The target is a NIPSNAP domain-containing protein from Gammaproteobacteria.

Target sequence: MATYHLRRYFLASDDATIAYLDIWHAHVASLAALNIATEGFFTVAERPREIVALLRFAEGANPEQAICDYMASPGFTQDMVGFDMTQIKHVEVQTLSPSVGSPLT

Starting nanobody sequence: QVQLVESGGGVVQPGRSLRLSCAASGFTLPVVLMGWYRQAPGKQRELVARIAVGGGIKNYADSVKGRFTISRDNSKNTMYLQMNSLKPEDTAVYYCAAWELGRSGEFDHYWGQGTQVTVSS

The predicted pose of the binder on its target:
């Protein structure tokens, strides 16, 4: 079974949130190049400066190492050109395992 | 506590070189990225160079490519910026930044206080 991350990105401003949400279109491809699938990325209605992403890691992958490798990759570097990464105040992560019968496996 | 301390700034004539250092201490979790940013008078802060700690991949702003070199000394937990062929437009406060990766992939960053670089004839 695959391992998932529920990732919460907390942005410093409305403008940074809009910009980073747009960058997530590029992240889908750059993550996929490292065999990390994006199941979705979302805005949060009650928290307008929060972006949520659900990522799926390949079976047998180490998610911490995969994220480390991704952040070192040319794809991530290119995605973040022109964006001040310090506008991401912090990122929270929950590691998820599919339950029996869940649509995501 | 986490600290990033820049040094090596100064006043130099165009065409000369400077080497900036950033000494990092107090990190209890892996640092995965480090970088140099600069802010010129009346301008927004911009990325100058960034280095991935694990893979060594380096990224440079177009304005400094071929003139600046970012590097790290893991044994001293220190990042450097070698700045060659300095131009007046390189005048700015230079800031060191570092990103720490938590055990589950949490992500936080820290700044140094900055060091002034002035290039004038």
């Amino acid at each position: 079974m695959a391992t998932y991350h529920l990732r919460r990105y907390f942005l410093a401003s409305d403008d940074a949130t809009i910009a980073y949400l747009d960058i997530w279109h590029a992240h889908v491809a750059s993550l996929a190049a490292l065999n990390i699938a994006t199941e979705g990325f979302f805005t949060v209605a009650e928290r307008p400066r929060e972006i949520v992403a659900l990522l799926r890691f390949a079976e047998g992958a180490n998610p911490e190492q995969a994220i480390c490798d991704y952040m070192a990759s040319p794809g991530f570097t290119q995605d973040m050109v022109g964006f001040d990464m310090t506008q991401i105040k912090h990122v929270e992560v929950q590691t998820l395992s599919p339950s029996v019968g869940s649509p995501l496996t | 506590q986490v600290q990033l301390v820049e040094s090596g700034g100064g006043v130099v004539q165009p065409g000369r070189s400077l080497r900036l250092s950033c000494a990092a201490s107090g990190f209890t979790l892996p640092v995965v990225l480090m970088g140099w940013y600069r802010q010129a008078p009346g301008k927004q802060r911009e990325l100058v160079a960034r280095i991935a700690v694990g893979g060594g991949i380096k990224n440079y702003a177009d304005s400094v490519k071929g003139r600046f070199t970012i590097s790290r000394d893991n044994s001293k937990n220190t990042m450097y910026l070698q700045m060659n062929s300095l131009k007046p437009e390189d005048t700015a406060v230079y800031y060191c930044a570092a990103w720490e990766l938590g055990r589950s992939g949490e992500f936080d960053h820290y700044w140094g206080q900055g060091t002034q670089v002035t290039v004038s004839s």

Every structure and binding outcome described here is computed rather than measured.

## Mutant 1: D108→K

D108→K reverses the charge of a CDR3 residue that grazes the target's K89 and H90. The mutant ranks lower, so the starting sequence remains the working design. It has no reliable pose, but repulsion from K89 is a plausible cause.

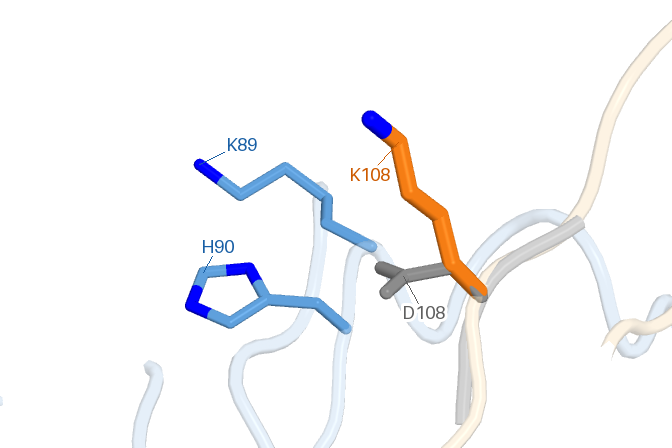
D108→K beside target K89 and H90, with the old side chain gray, the new one orange and target residues blue. Here and below, any dashes link polar atoms that lie close in one sampled model; the description keeps to bonds found in a majority of the models.

## Mutant 2: N59→T/E106→N

N59 in CDR2 lightly touches target T77 and V81, and E106 in CDR3 brushes target V91 and V93. With N59→T/E106→N, predicted affinity is lower. The complex is too uncertain to explain why, and neither substitution is kept.

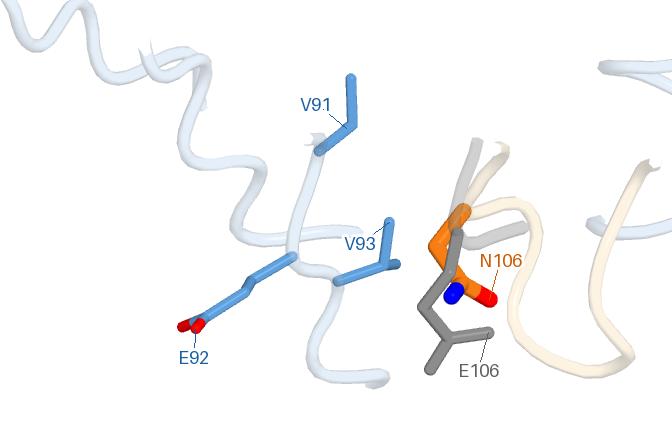
E106→N with target V91, E92 and V93.

## Mutant 3: F107→Y/H109→Y

F107→Y/H109→Y puts two tyrosines into CDR3. F107 lies against target M71, M85 and V91, sharing a backbone hydrogen bond with V91, while H109 rests on target T86 and K89. Computed binding goes down. Without a dependable pose, neither tyrosine can be singled out.

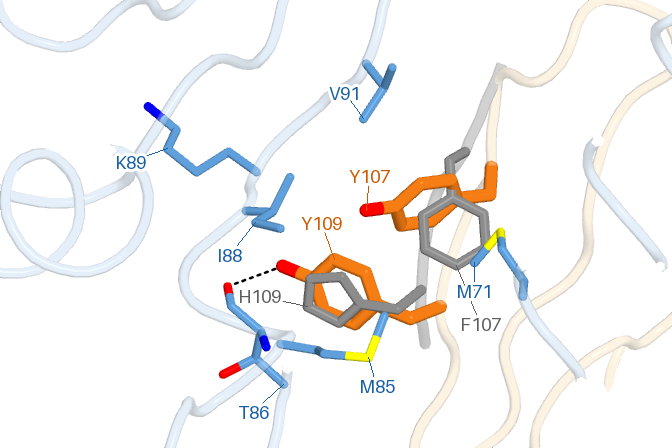
F107→Y/H109→Y among target M71, M85, T86, K89 and V91.

## Mutant 4: V32→Y/F107→W

V32→Y/F107→W enlarges both V32 in CDR1, which just reaches target C68, and F107, on the target's hydrophobic M71, M85 and V91. The pair scores below the working design. Its placement is uncertain, though either larger ring could crowd the interface.

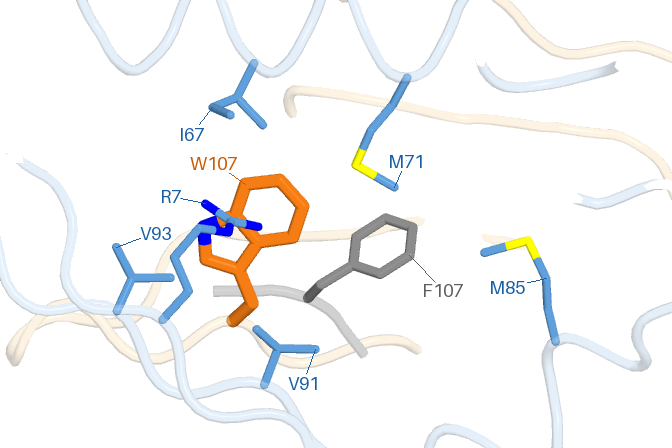
F107→W with target I67, M71, M85 and V91.

## Mutant 5: H109→L

H109→L changes only the histidine lying against target T86 and K89. This is a poorer predicted binder, with no trustworthy pose. Those polar neighbours may suit a flat, polar ring better than a branched hydrocarbon.

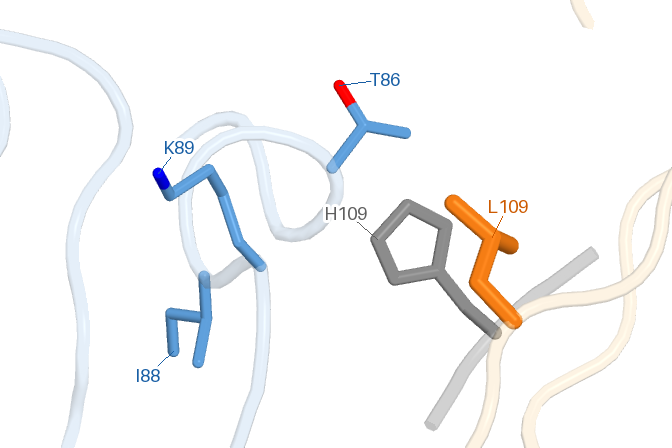
H109→L beside target T86, I88 and K89.

## Mutant 6: G105→H

G105→H adds a side chain where the CDR3 backbone hydrogen-bonds to target R7. Predicted affinity is lower. The new contacts are uncertain, but glycine may provide the room or backbone shape needed to approach R7.

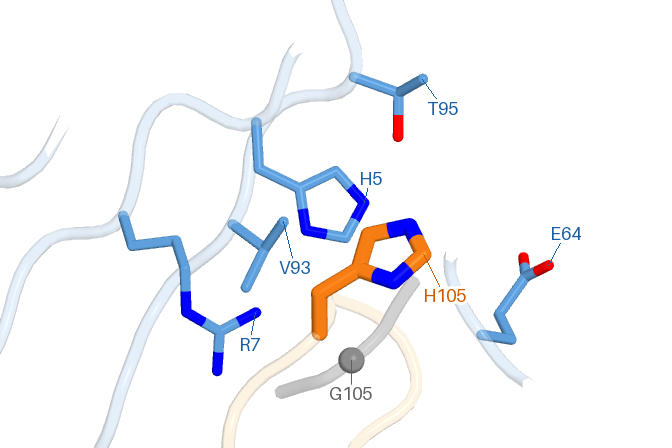
G105→H laid onto the working design's pose, near target H5, R7, E64, V93 and T95.

## Mutant 7: A52→Q/H109→N

A52→Q/H109→N places amides at a CDR2 position skimming target A72 and at the CDR3 contact with target T86 and K89. The mutant ranks lower and cannot be placed reliably. Losing the histidine may contribute, as with leucine, but the glutamine's effect is unknown.

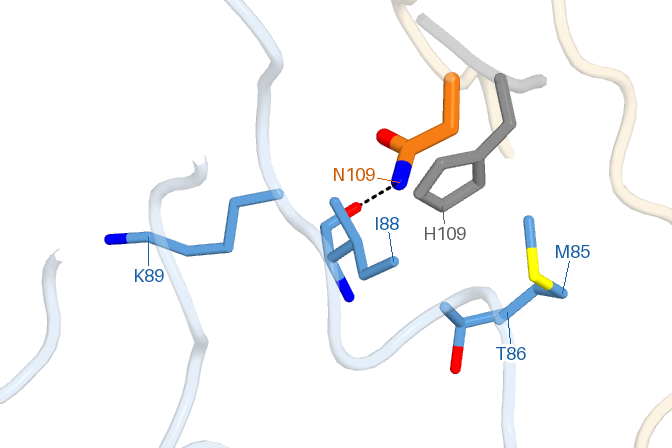
H109→N with target M85, T86, I88 and K89.

## Mutant 8: I57→Y

I57→Y introduces an aromatic ring where CDR2 leans on target P74. Computed binding goes up, and Y57 enters the working design. The tyrosine keeps P74 and adds target S73 and T77, so it probably covers this partly polar helix end more fully.

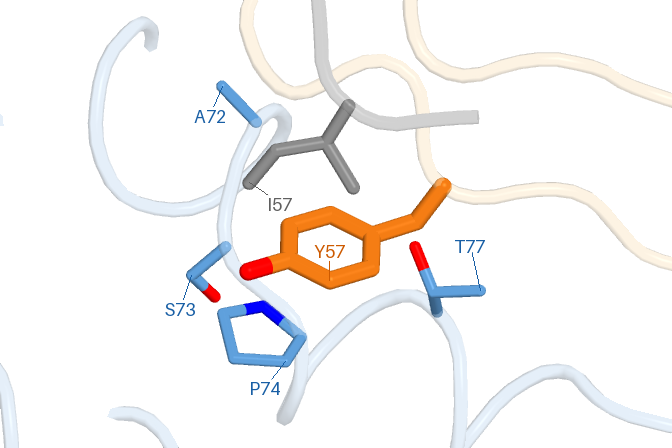
I57→Y against target A72, S73, P74 and T77.

## Mutant 9: G54→D/R103→A

G54 in CDR2 sits at the edge of target A72, and R103 in CDR3 has only glancing contact with target E64. G54→D/R103→A scores far below the working design and yields no reliable complex. Lost glycine flexibility or lost attraction to E64 could each contribute.

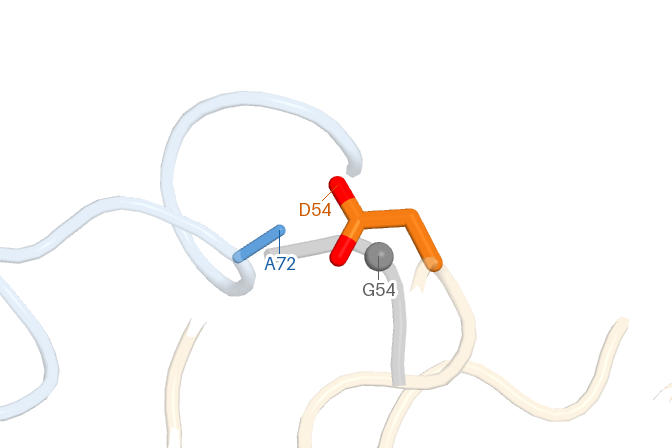
G54→D near target A72.

## Mutant 10: G55→Y/N59→P

G55→Y/N59→P alters two light CDR2 contacts, G55 with target A72 and N59 with target T77 and V81. Predicted affinity is much lower, and the pose is unresolved. The tyrosine may be too bulky, or the proline may distort the backbone.

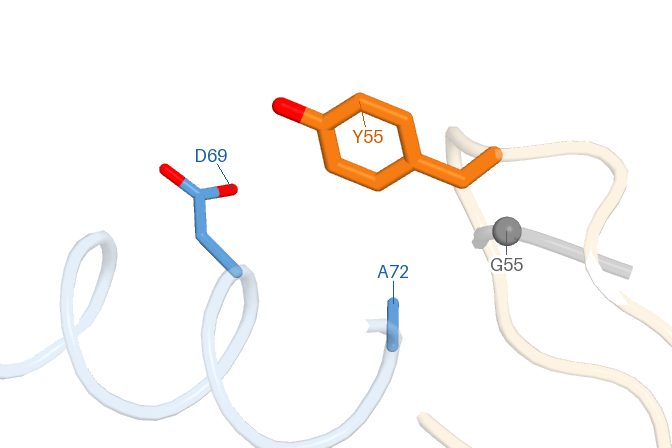
G55→Y beside target D69 and A72.

## Mutant 11: G102→L/F107→Y

G102→L/F107→Y changes a CDR3 glycine that grazes target E64 and the ring seated on target M71, M85 and V91. The result is a better predicted binder, and both substitutions are carried forward.

Y107 keeps those packing partners, and L102 still hardly reaches E64. Elsewhere, binder R103 settles against E64 and binder E106 against target V91 and E92, while binder R50 and S104 lose their packing on M85 and V93, respectively. The gain may reflect this wider adjustment and belongs to neither substitution with certainty. Y107 also appears in lower-ranked mutant 3, so the accompanying changes seem to matter.

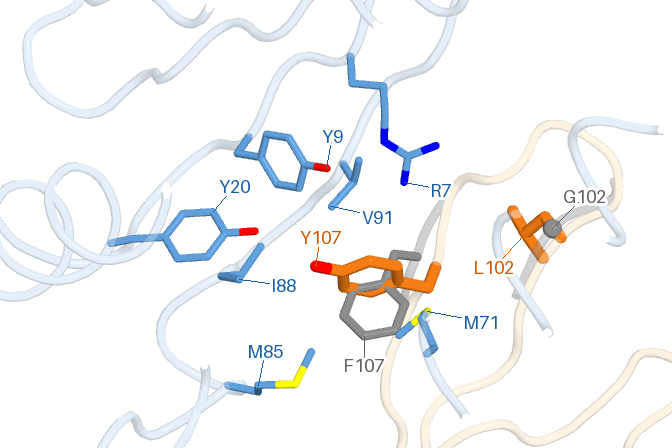
G102→L/F107→Y with target R7, Y9, Y20, M71, M85, I88 and V91.

## Mutant 12: K58→E/L102→V

K58→E/L102→V reverses a CDR2 charge at the fringe of target T77 and shortens the leucine brushing target E64. Computed binding goes down sharply. No convincing pose emerges, and such marginal contacts do not explain the size of the drop.

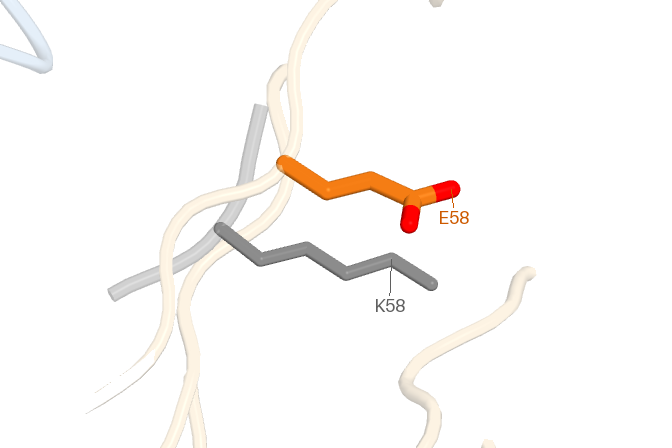
K58→E, with no target residue close enough to be drawn.

## Mutant 13: Y57→L

Y57→L replaces the ring covering target S73, P74 and T77 with an aliphatic group. It ranks lower. Leucine reaches the same residues, while binder A52 gains packing on target A72 and binder R103 loses it on target E64. A broad ring probably fits this surface better, even with the same partners.

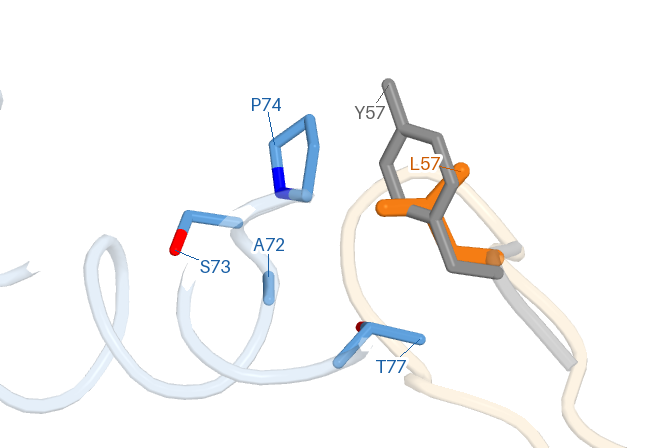
Y57→L against target A72, S73, P74 and T77.

## Mutant 14: V32→I/E106→R

In the working design, V32 now rests on target M71, and E106 lies along target V91, E92 and V93, hydrogen-bonding to the V93 backbone. V32→I/E106→R is a far poorer predicted binder. Its geometry is uncertain, but isoleucine might crowd M71, or arginine might fit badly along the strand.

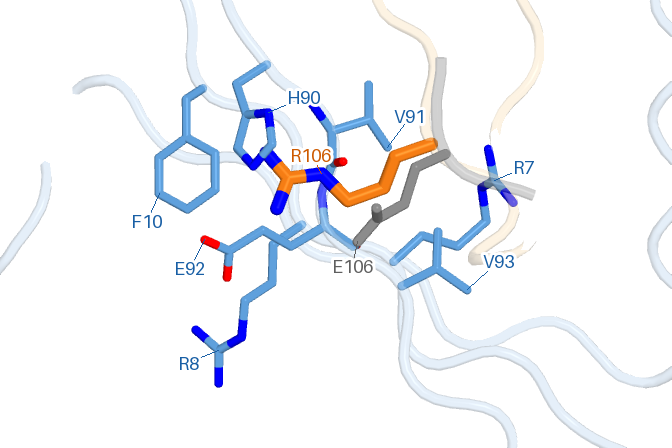
E106→R laid onto the working design's pose, near target R7, R8, V91, E92 and V93.

## Mutant 15: W99→L/E106→H

W99→L/E106→H shrinks the CDR3 tryptophan on target M85 and T86 and replaces the glutamate along target V91 to V93. The mutant ranks far lower, without a credible pose. Lost tryptophan packing is a reasonable suspect, although the histidine cannot be excluded.

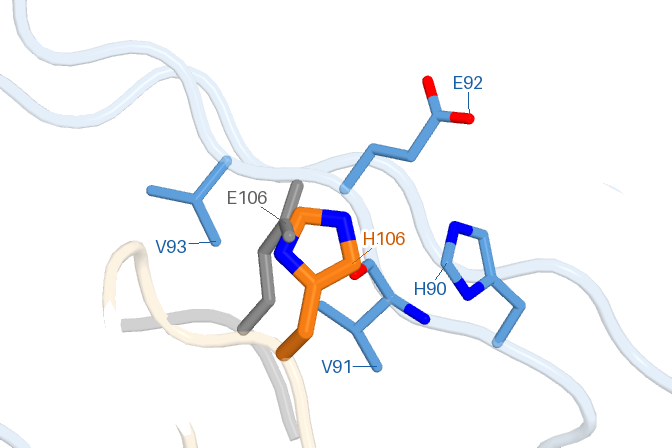
E106→H beside target H90, V91, E92 and V93.

## Mutant 16: Y57→A

Y57→A cuts the side chain spanning target S73, P74 and T77 back to a methyl group. Predicted affinity is lower. Alanine retains only T77, and new packing between binder A52 and target A72 apparently does not make up for the missing ring.

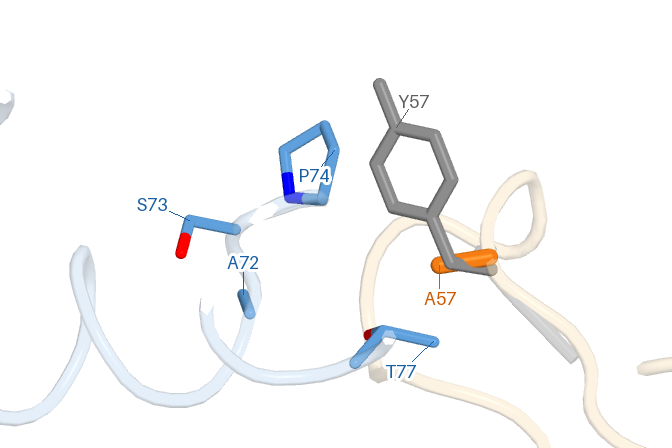
Y57→A with target A72, S73, P74 and T77.

## Mutant 17: G55→S/E106→G

G55→S/E106→G adds a small polar side chain where CDR2 skims target A72, and removes the glutamate that lines target V91 to V93 and bonds to the V93 backbone. It scores above the working design, and both substitutions are kept.

S55 nestles against A72 and hydrogen-bonds to its backbone, while G106 only brushes V91 and V93. Binder Y107 gains a backbone hydrogen bond with V91, binder D108 bonds to target H90, and binder R50 returns to target M85. Binder L101 and R103 lose their packing on target I67 and E64, respectively. Serine may anchor CDR2, and glycine may let CDR3 align with the strand, but their contributions cannot be separated.

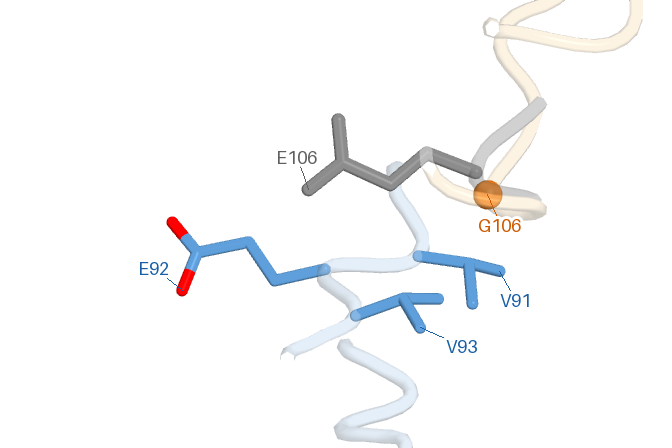
E106→G beside target V91, E92 and V93.

## The final design

Mutant 17 is the best of the series and ranks far higher than the start. It carries G55→S/I57→Y/G102→L/E106→G/F107→Y, and its interface is predicted with confidence.

Final sequence: QVQLVESGGGVVQPGRSLRLSCAASGFTLPVVLMGWYRQAPGKQRELVARIAVGSGYKNYADSVKGRFTISRDNSKNTMYLQMNSLKPEDTAVYYCAAWELLRSGGYDHYWGQGTQVTVSS

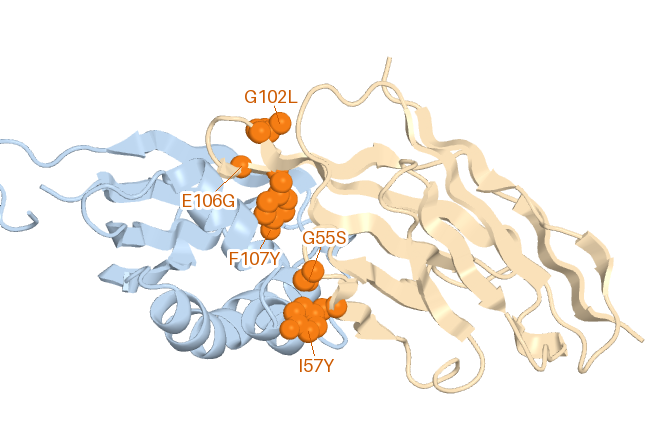
The final complex, with the target pale blue, the binder pale orange and side chains that differ from the start as orange spheres.

## What this target wants

The predictions favor hydrophobic and aromatic cover for target M71 and M85, supplied by binder V32, L33, W99 and Y107. Along the target's strands they favor hydrogen bonds, from the backbones of binder Y107 and G105 to V91 and R7, and from binder D108 to H90. Binder Y37, W99, H109 and W111 surround target T86, while the polar groups of binder Y37, R50 and N59 bond to the target stretch from T77 to D84.

Single substitutions give the clearest preferences in the binder: tyrosine over isoleucine, leucine or alanine at 57, glycine over histidine at 105, aspartate over lysine at 108, and histidine over leucine at 109. Paired substitutions suggest, less firmly, a small polar residue at 55 with glycine at 106, and leucine at 102 with tyrosine at 107.

The predictions most disfavor pairs that include an acid at binder position 54 or 58, a bulky ring at 55, proline at 59, a smaller residue at 99, or arginine or histidine at 106, though none of these is tested alone. Several of those positions make little contact with the target, so a light contact is no assurance that a residue can be changed freely.